# Mutations in a minibinder designed against PrtN

The target was pyocin activator protein PrtN from an unclassified Sulfitobacter.

Target sequence: MARLSRAPIKPASKKLPQTQVLFTHKEKVKKLMKTIDLLLARFGGEPVIPLEIAANYWNFKPDTLKQKIDDGEIRIPYFSLDESSQKARKFILLVDLATLIENKYAAATAKFQDQWAELDAV

Starting binder sequence: DDDDEYKELLEELAKMMETLLSALEKAAEEFSKTTSPRTRRMIRRTMRVFITRLRFGISLAEEIIEDMRRQ

Backbone model:
Amino acid sequence: MARLSRAPIKPASKKLPQTQVLFTHKEKVKKLMKTIDLLLARFGGEPVIPLEIAANYWNFKPDTLKQKIDDGEIRIPYFSLDESSQKARKFILLVDLATLIENKYAAATAKFQDQWAELDAV
Amino acid sequence: DDDDEYKELLEELAKMMETLLSALEKAAEEFSKTTSPRTRRMIRRTMRVFITRLRFGISLAEEIIEDMRRQ
Repeated sequence: MARLSRAPIKPASKKLPQTQVLFTHKEKVKKLMKTIDLLLARFGGEPVIPLEIAANYWNFKPDTLKQKIDDGEIRIPYFSLDESSQKARKFILLVDLATLIENKYAAATAKFQDQWAELDAV
Repeated sequence: DDDDEYKELLEELAKMMETLLSALEKAAEEFSKTTSPRTRRMIRRTMRVFITRLRFGISLAEEIIEDMRRQ
């Protein structure tokens, strides 16, 4: 009887399911995709925006947003790109707008969670 | 289909990184235009944020590509 000789069959490896690997990468992309990335996409990669554009996001008049910053209610610095003119247009960093949006969202989320906790306690 | 989902994930990541690179280029241009120390510090701060996010994007792309090759 001829001897059948073959390399030992490799033990079946337990591979992670492809759906679990892909899910992990989706979670990593979600962590990378922050408010700043969404705003950059919206504004075509502009790192700074005019103060009046930022004010329009919350239906503020430009003077209202400026006053809230000057009063310390909103802690975002504005600046001019041309310091030689007092009439120079004022700008903020888009990353600071992203932080402001995140802070407002966190406050709203906390309020919403308190309301859900009261409903679930019944 | 896993291959299509990997492709979509890489395309979305690449688009985000293109936008970050464009933002970094525009910030560098503004940095070169201004002599105000305060304005330069603010622009430099946002440039560091963009660079940090680009590093994350590169590292994640490498992981995704390696997993695709083991598929």

All structures and binding changes were computed predictions, not laboratory measurements.

## Trial 1

E30F and R53V were made in the starting design, the first parent. Binder E30 grazed target L81, while R53 contacted target L32 and K34 and formed a salt bridge with D37. The predicted interface was much less stable. No reliable pose emerged, possibly because valine could neither reach nor pair with D37.

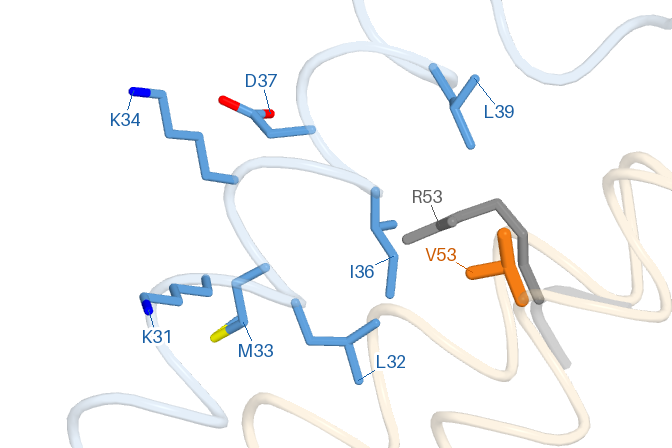
R53V near target L32, K34 and D37, with the old side chain gray, the new one orange and target residues blue. These views use one predicted model apiece and draw its polar contacts as dashes; the discussion ignores those that don't recur across predictions.

## Trial 2

A27F and V49L enlarged binder residues resting on target P47 and V95, respectively. Affinity was expected to decrease sharply. The binder could not be placed with confidence, suggesting too little room at one or both sites.

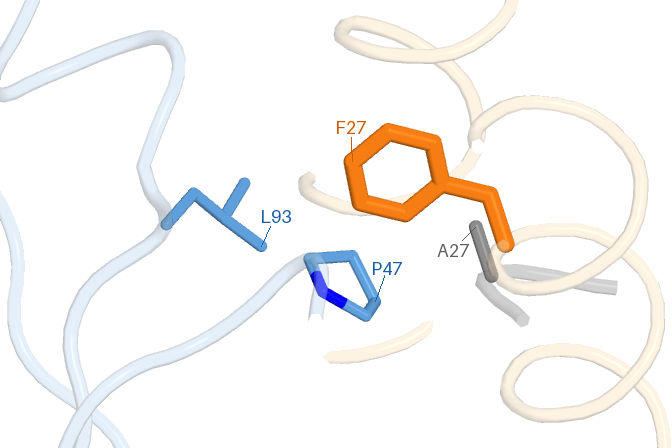
A27F beside target P47 and L93.

## Trial 3

R38V was combined with F50W. Binder R38 hydrogen-bonded to the target Y78 backbone, and F50 lay against target I36, L40, P47 and V95. The computed verdict on binding was strongly unfavorable. The pose was uncertain, but valine lacked a side-chain hydrogen-bond donor, and tryptophan may have fitted the hydrophobic patch poorly.

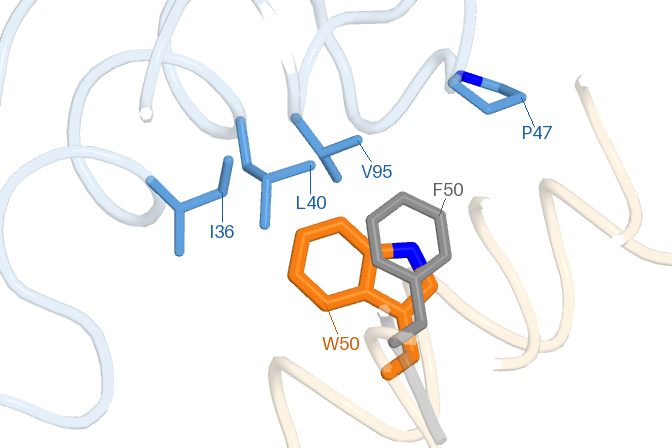
F50W among target I36, L40, P47 and V95.

## Trial 4

M42Y and R45L altered binder helix 2, where M42 touched target P77, F79 and L93, and R45 paired with target D96. Our model estimated that the mutations greatly diminished binding. It gave no dependable complex, perhaps owing to crowding by tyrosine or loss of the salt bridge.

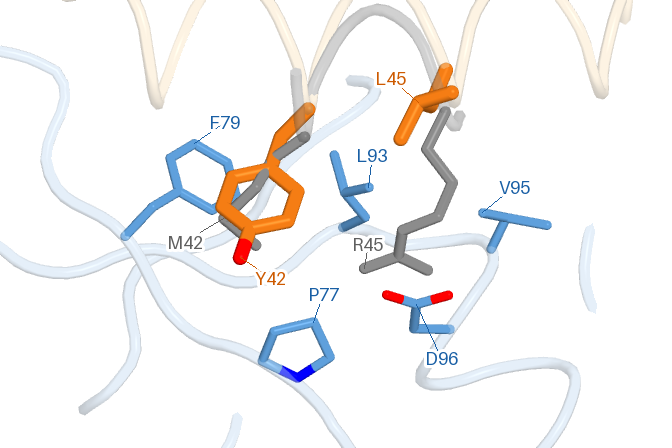
M42Y and R45L near target P77, F79, L93 and D96.

## Trial 5

E5Q and L9Y lay early in binder helix 1. E5 touched target L22 and paired with target K26, while L9 contacted target H25, K26 and V29. Predicted binding was essentially unaffected, and the parent was retained. Q5 lost the salt bridge, and Y9 traded V29 for packing and a backbone hydrogen bond at target L22, so gains may have offset losses.

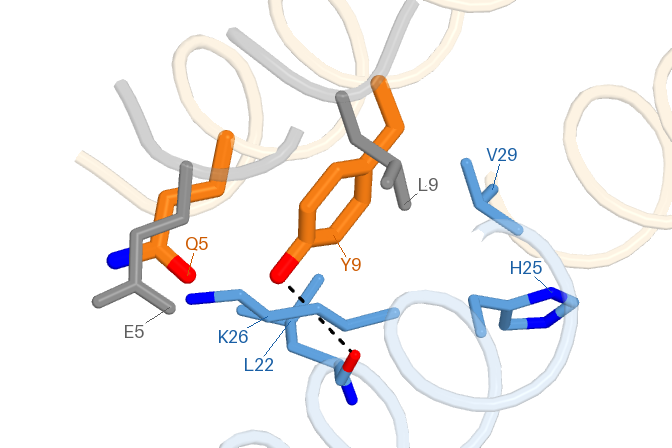
E5Q and L9Y beside target L22, H25, K26 and V29.

## Trial 6

I64E and D67H changed the end of binder helix 2. Both original residues touched target H25, with D67 hydrogen-bonding to it and also contacting target V21. This form was predicted to grip about as tightly and was not adopted. E64 took over the hydrogen bond while H67 stayed against H25, which plausibly compensated.

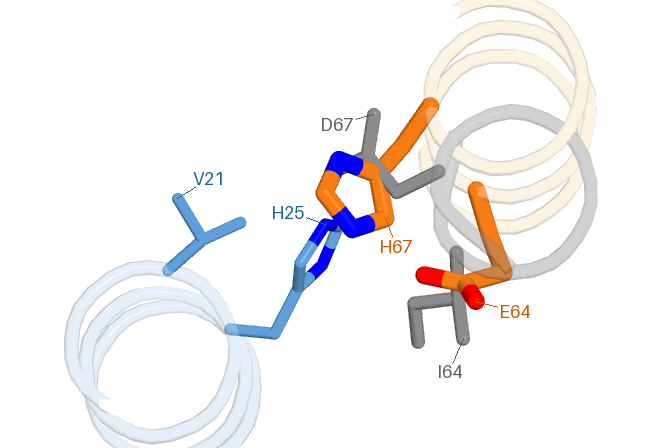
I64E and D67H near target V21 and H25.

## Trial 7

S22H, A23Y and T39Y introduced aromatic rings. Binder S22 skimmed target G45, A23 met target L40, and T39 touched target F79 and hydrogen-bonded to E83. The modelled interface was far less stable. No pose was trustworthy, and the added bulk may have held the helices off the target.

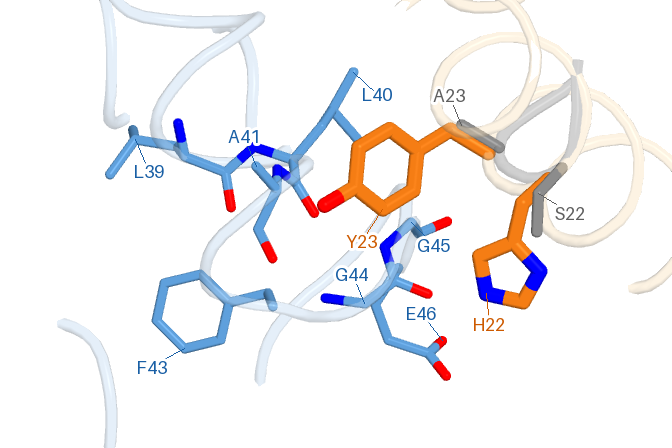
S22H and A23Y, overlaid on the parent's pose, near target L40, G44 and G45.

## Trial 8

S36N, R38S and R45K replaced binder residues contacting target E83, the Y78 backbone and D96, respectively. Affinity was predicted to decrease. K45 preserved the salt bridge and the N36 backbone hydrogen-bonded to E83, but S38 made no lasting contact. Losing the Y78 hydrogen bond was a plausible cause, though not isolated.

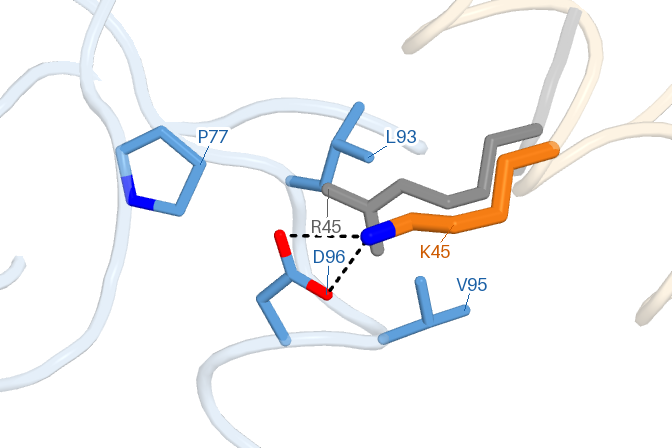
R45K near target P77, L93, V95 and D96.

## Trial 9

L9A, K26R and R45S spanned both helices. Binder L9 touched target H25, K26 and V29, and R45 paired with target D96. The binder's own K26 engaged the target G44 backbone, E46 and P47. The predicted effect on binding was highly unfavorable. No reliable complex resulted, possibly because the shortened side chains weakened separate anchors simultaneously.

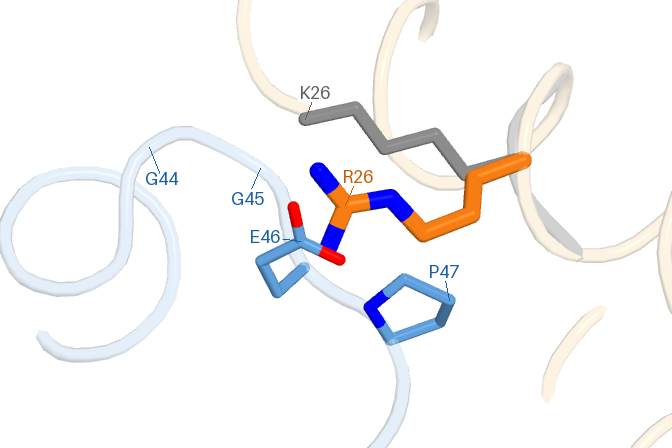
K26R, overlaid on the parent's pose, beside target G44, G45, E46 and P47.

## Trial 10

A23L and R38L placed leucines where the binder had met target L40 and the Y78 backbone. Our model estimated a large loss of binding. The binder's placement was unresolved; crowding at position 23 and removal of the arginine's hydrogen bond were both possible causes.

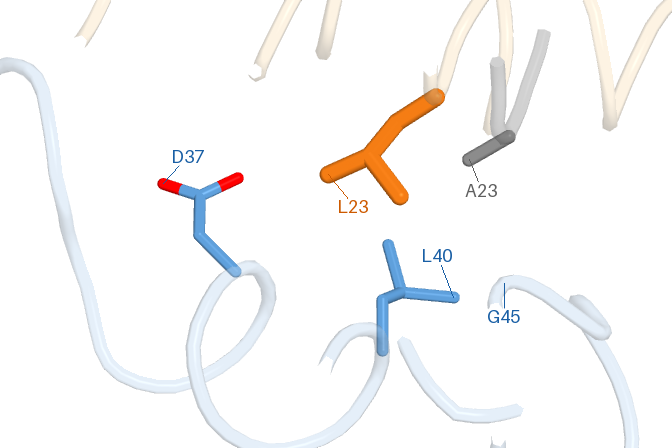
A23L near target D37, L40 and G45.

## Trial 11

T34S changed a binder loop residue that brushed target L81, and M42L changed the residue against target P77, F79 and L93. Predicted binding improved, and this variant became the parent. L42 kept P77 and F79 but left L93, while binder S34, T35 and S36 gained hydrogen bonds to target E83. A better-seated loop may have been responsible, although neither mutation was tested alone.

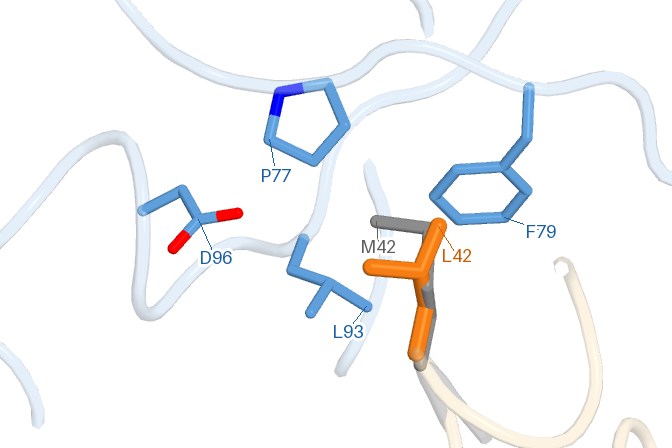
M42L beside target P77, F79 and L93.

## Trial 12

S36R and R45N replaced binder residues that engaged target E83 and D96, respectively. This form was predicted to grip far less tightly. It had no dependable pose. Asparagine could not keep the salt bridge, and arginine may have disturbed the loop despite the nearby negative charge.

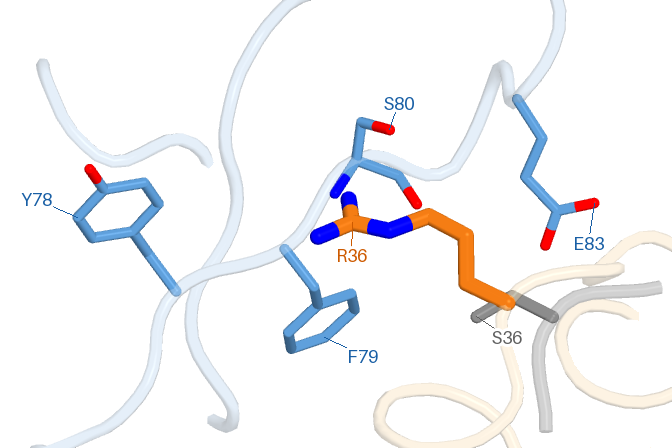
S36R, overlaid on the parent's pose, near target Y78, F79, S80 and E83.

## Trial 13

M16Q and F50I altered central contacts: binder M16 touched target M33 and D37, and F50 touched target I36, L40, P47 and V95. The computed interface was much less stable. The geometry remained uncertain, but isoleucine may have been too short to replace the ring.

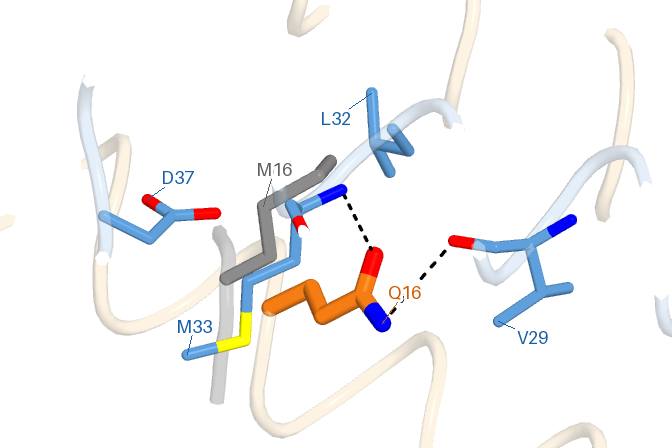
M16Q near target V29, L32, M33 and D37.

## Trial 14

D2Y was paired with L42K. Binder D2 lightly touched target Q18 and L22, while L42 rested on target P77 and F79. Affinity was expected to fall steeply. Y2 packed against target Q18, T19 and L22, but K42 lost P77, and binder S34 and T35 lost their hydrogen bonds to target E83. A charge on this nonpolar patch may have unsettled the loop.

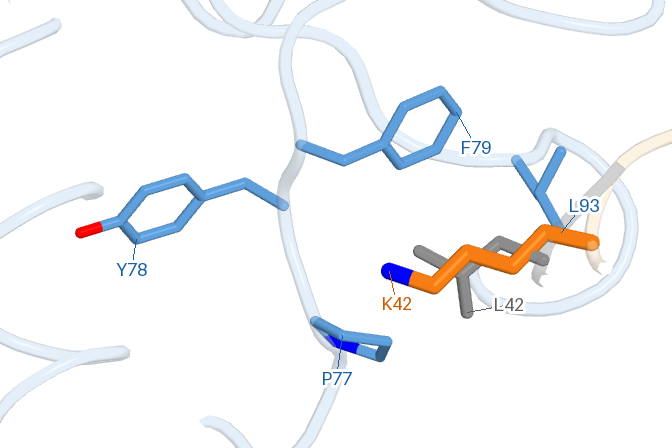
L42K beside target P77, Y78, F79 and L93.

## Trial 15

E30L and P37R flanked the binder loop. E30 lay against target L81, whereas P37 had no persistent contact. The computed binding verdict was favorable, and both mutations were carried forward. L30 contacted target V48 as well as L81, a hydrophobic pair that probably suited leucine better than glutamate. R37 made no lasting contact, though an indirect contribution remained possible.

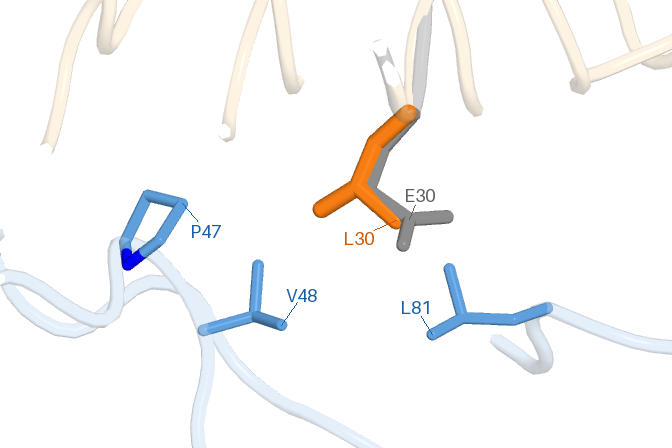
E30L near target P47, V48 and L81.

## Trial 16

K26L accompanied the reversion L30E. Binder K26 engaged target G44, E46 and P47, and L30 touched target V48 and L81. Our model estimated that binding diminished. L26 kept its packing but lost the G44 backbone hydrogen bond and E46 salt bridge, while E30 lost V48. Either mutation could have contributed.

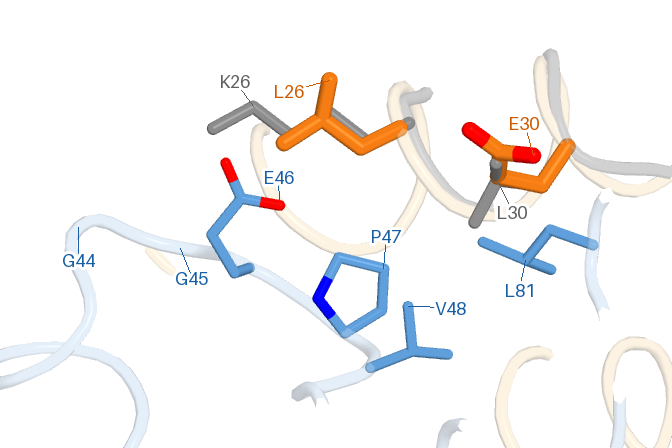
K26L and L30E beside target G44, E46, P47, V48 and L81.

## Trial 17

A23W and I64H replaced a binder alanine against target L40 and G45 and an isoleucine against target H25. Predicted binding suffered severely. No credible pose was found, as with tyrosine and leucine at position 23. This suggested tight space there, although each had a companion mutation.

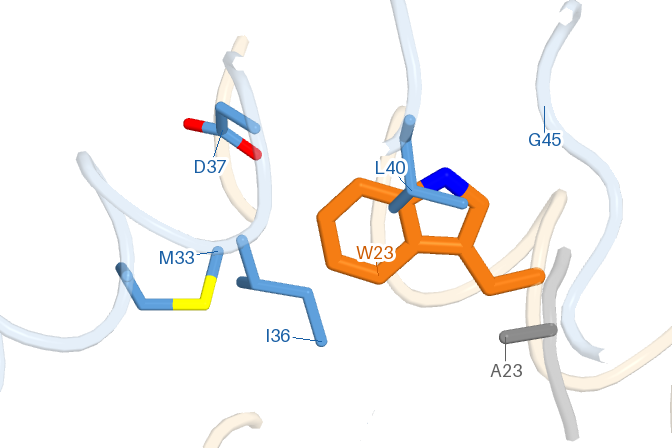
A23W near target I36, D37, L40 and G45.

## Trial 18

M16Q, T19I and M68Y were made together. Binder M16 touched target L32, M33 and D37, T19 touched target L40, and M68 had no regular partner. This form was predicted to grip more tightly and became the parent. Q16 hydrogen-bonded to the target D37 backbone, I19 covered target L40 and A41, and Y68 remained unengaged. Binder R53 shifted its hydrogen bond from the backbone of target L32 to that of K31. The new polar contact or broader packing may have helped, and M16Q was evidently tolerable in this combination.

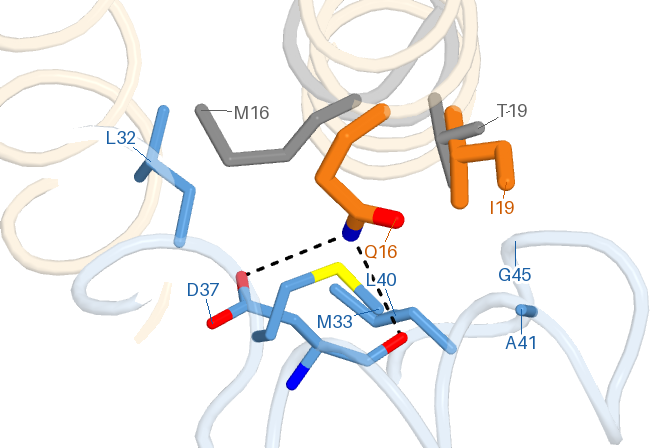
M16Q and T19I near target M33, D37, L40 and A41.

## Trial 19

V49I and F50I changed neighbors in binder helix 2. V49 grazed target V95, and F50 contacted target L40, P47 and V95. The predicted interface was less stable. I49 packed against V95, but I50 made no sustained contact, suggesting that isoleucine lacked the ring's reach.

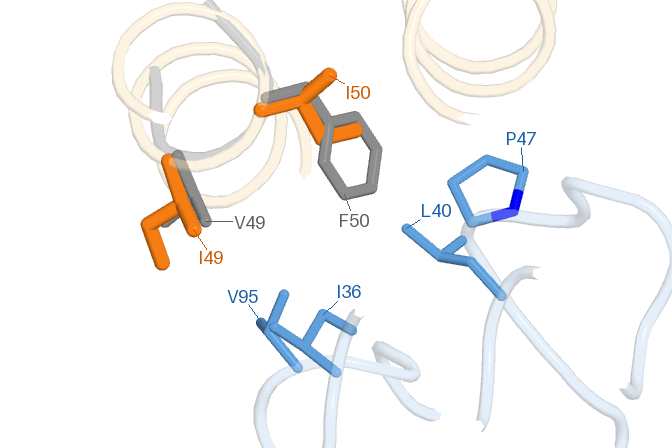
V49I and F50I near target I36, L40, P47 and V95.

## Final design and target preferences

The best design came from trial 18 and carried M16Q, T19I, E30L, T34S, P37R, M42L and M68Y. Its interface was confidently modelled, and its predicted binding was far better than the starting design's.

Final sequence: DDDDEYKELLEELAKQMEILLSALEKAAELFSKSTSRRTRRLIRRTMRVFITRLRFGISLAEEIIEDYRRQ

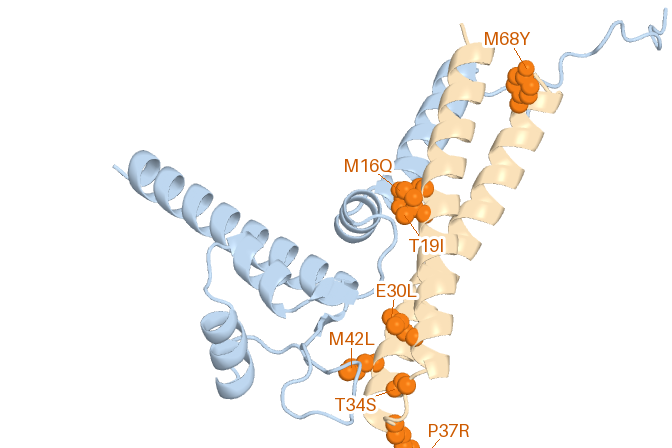
The final complex, with the target pale blue, the binder pale orange and mutated side chains as orange spheres.

Because mutations were always combined, single-position preferences remained inferences. The predictions favored nonpolar binder side chains of closely matched size: phenylalanine at 50 against target L40, P47 and V95, alanines at 23 and 27, isoleucine at 19 over target L40 and A41, and leucines at 30 (target V48 and L81) and 42 (target P77 and F79).

Around these, they favored binder K26, R45 and R53 opposite the acidic target residues E46, D96 and D37, binder Q16 and R38 hydrogen-bonding to the target backbone, and small polar residues near target E83. Binder positions 5, 9, 64 and 67 tolerated substitutions that preserved contact. The predictions argued against bulk at 23 or 27, lysine or tyrosine at 42, and replacing F50, R38 or the basic residues paired with the target's acids.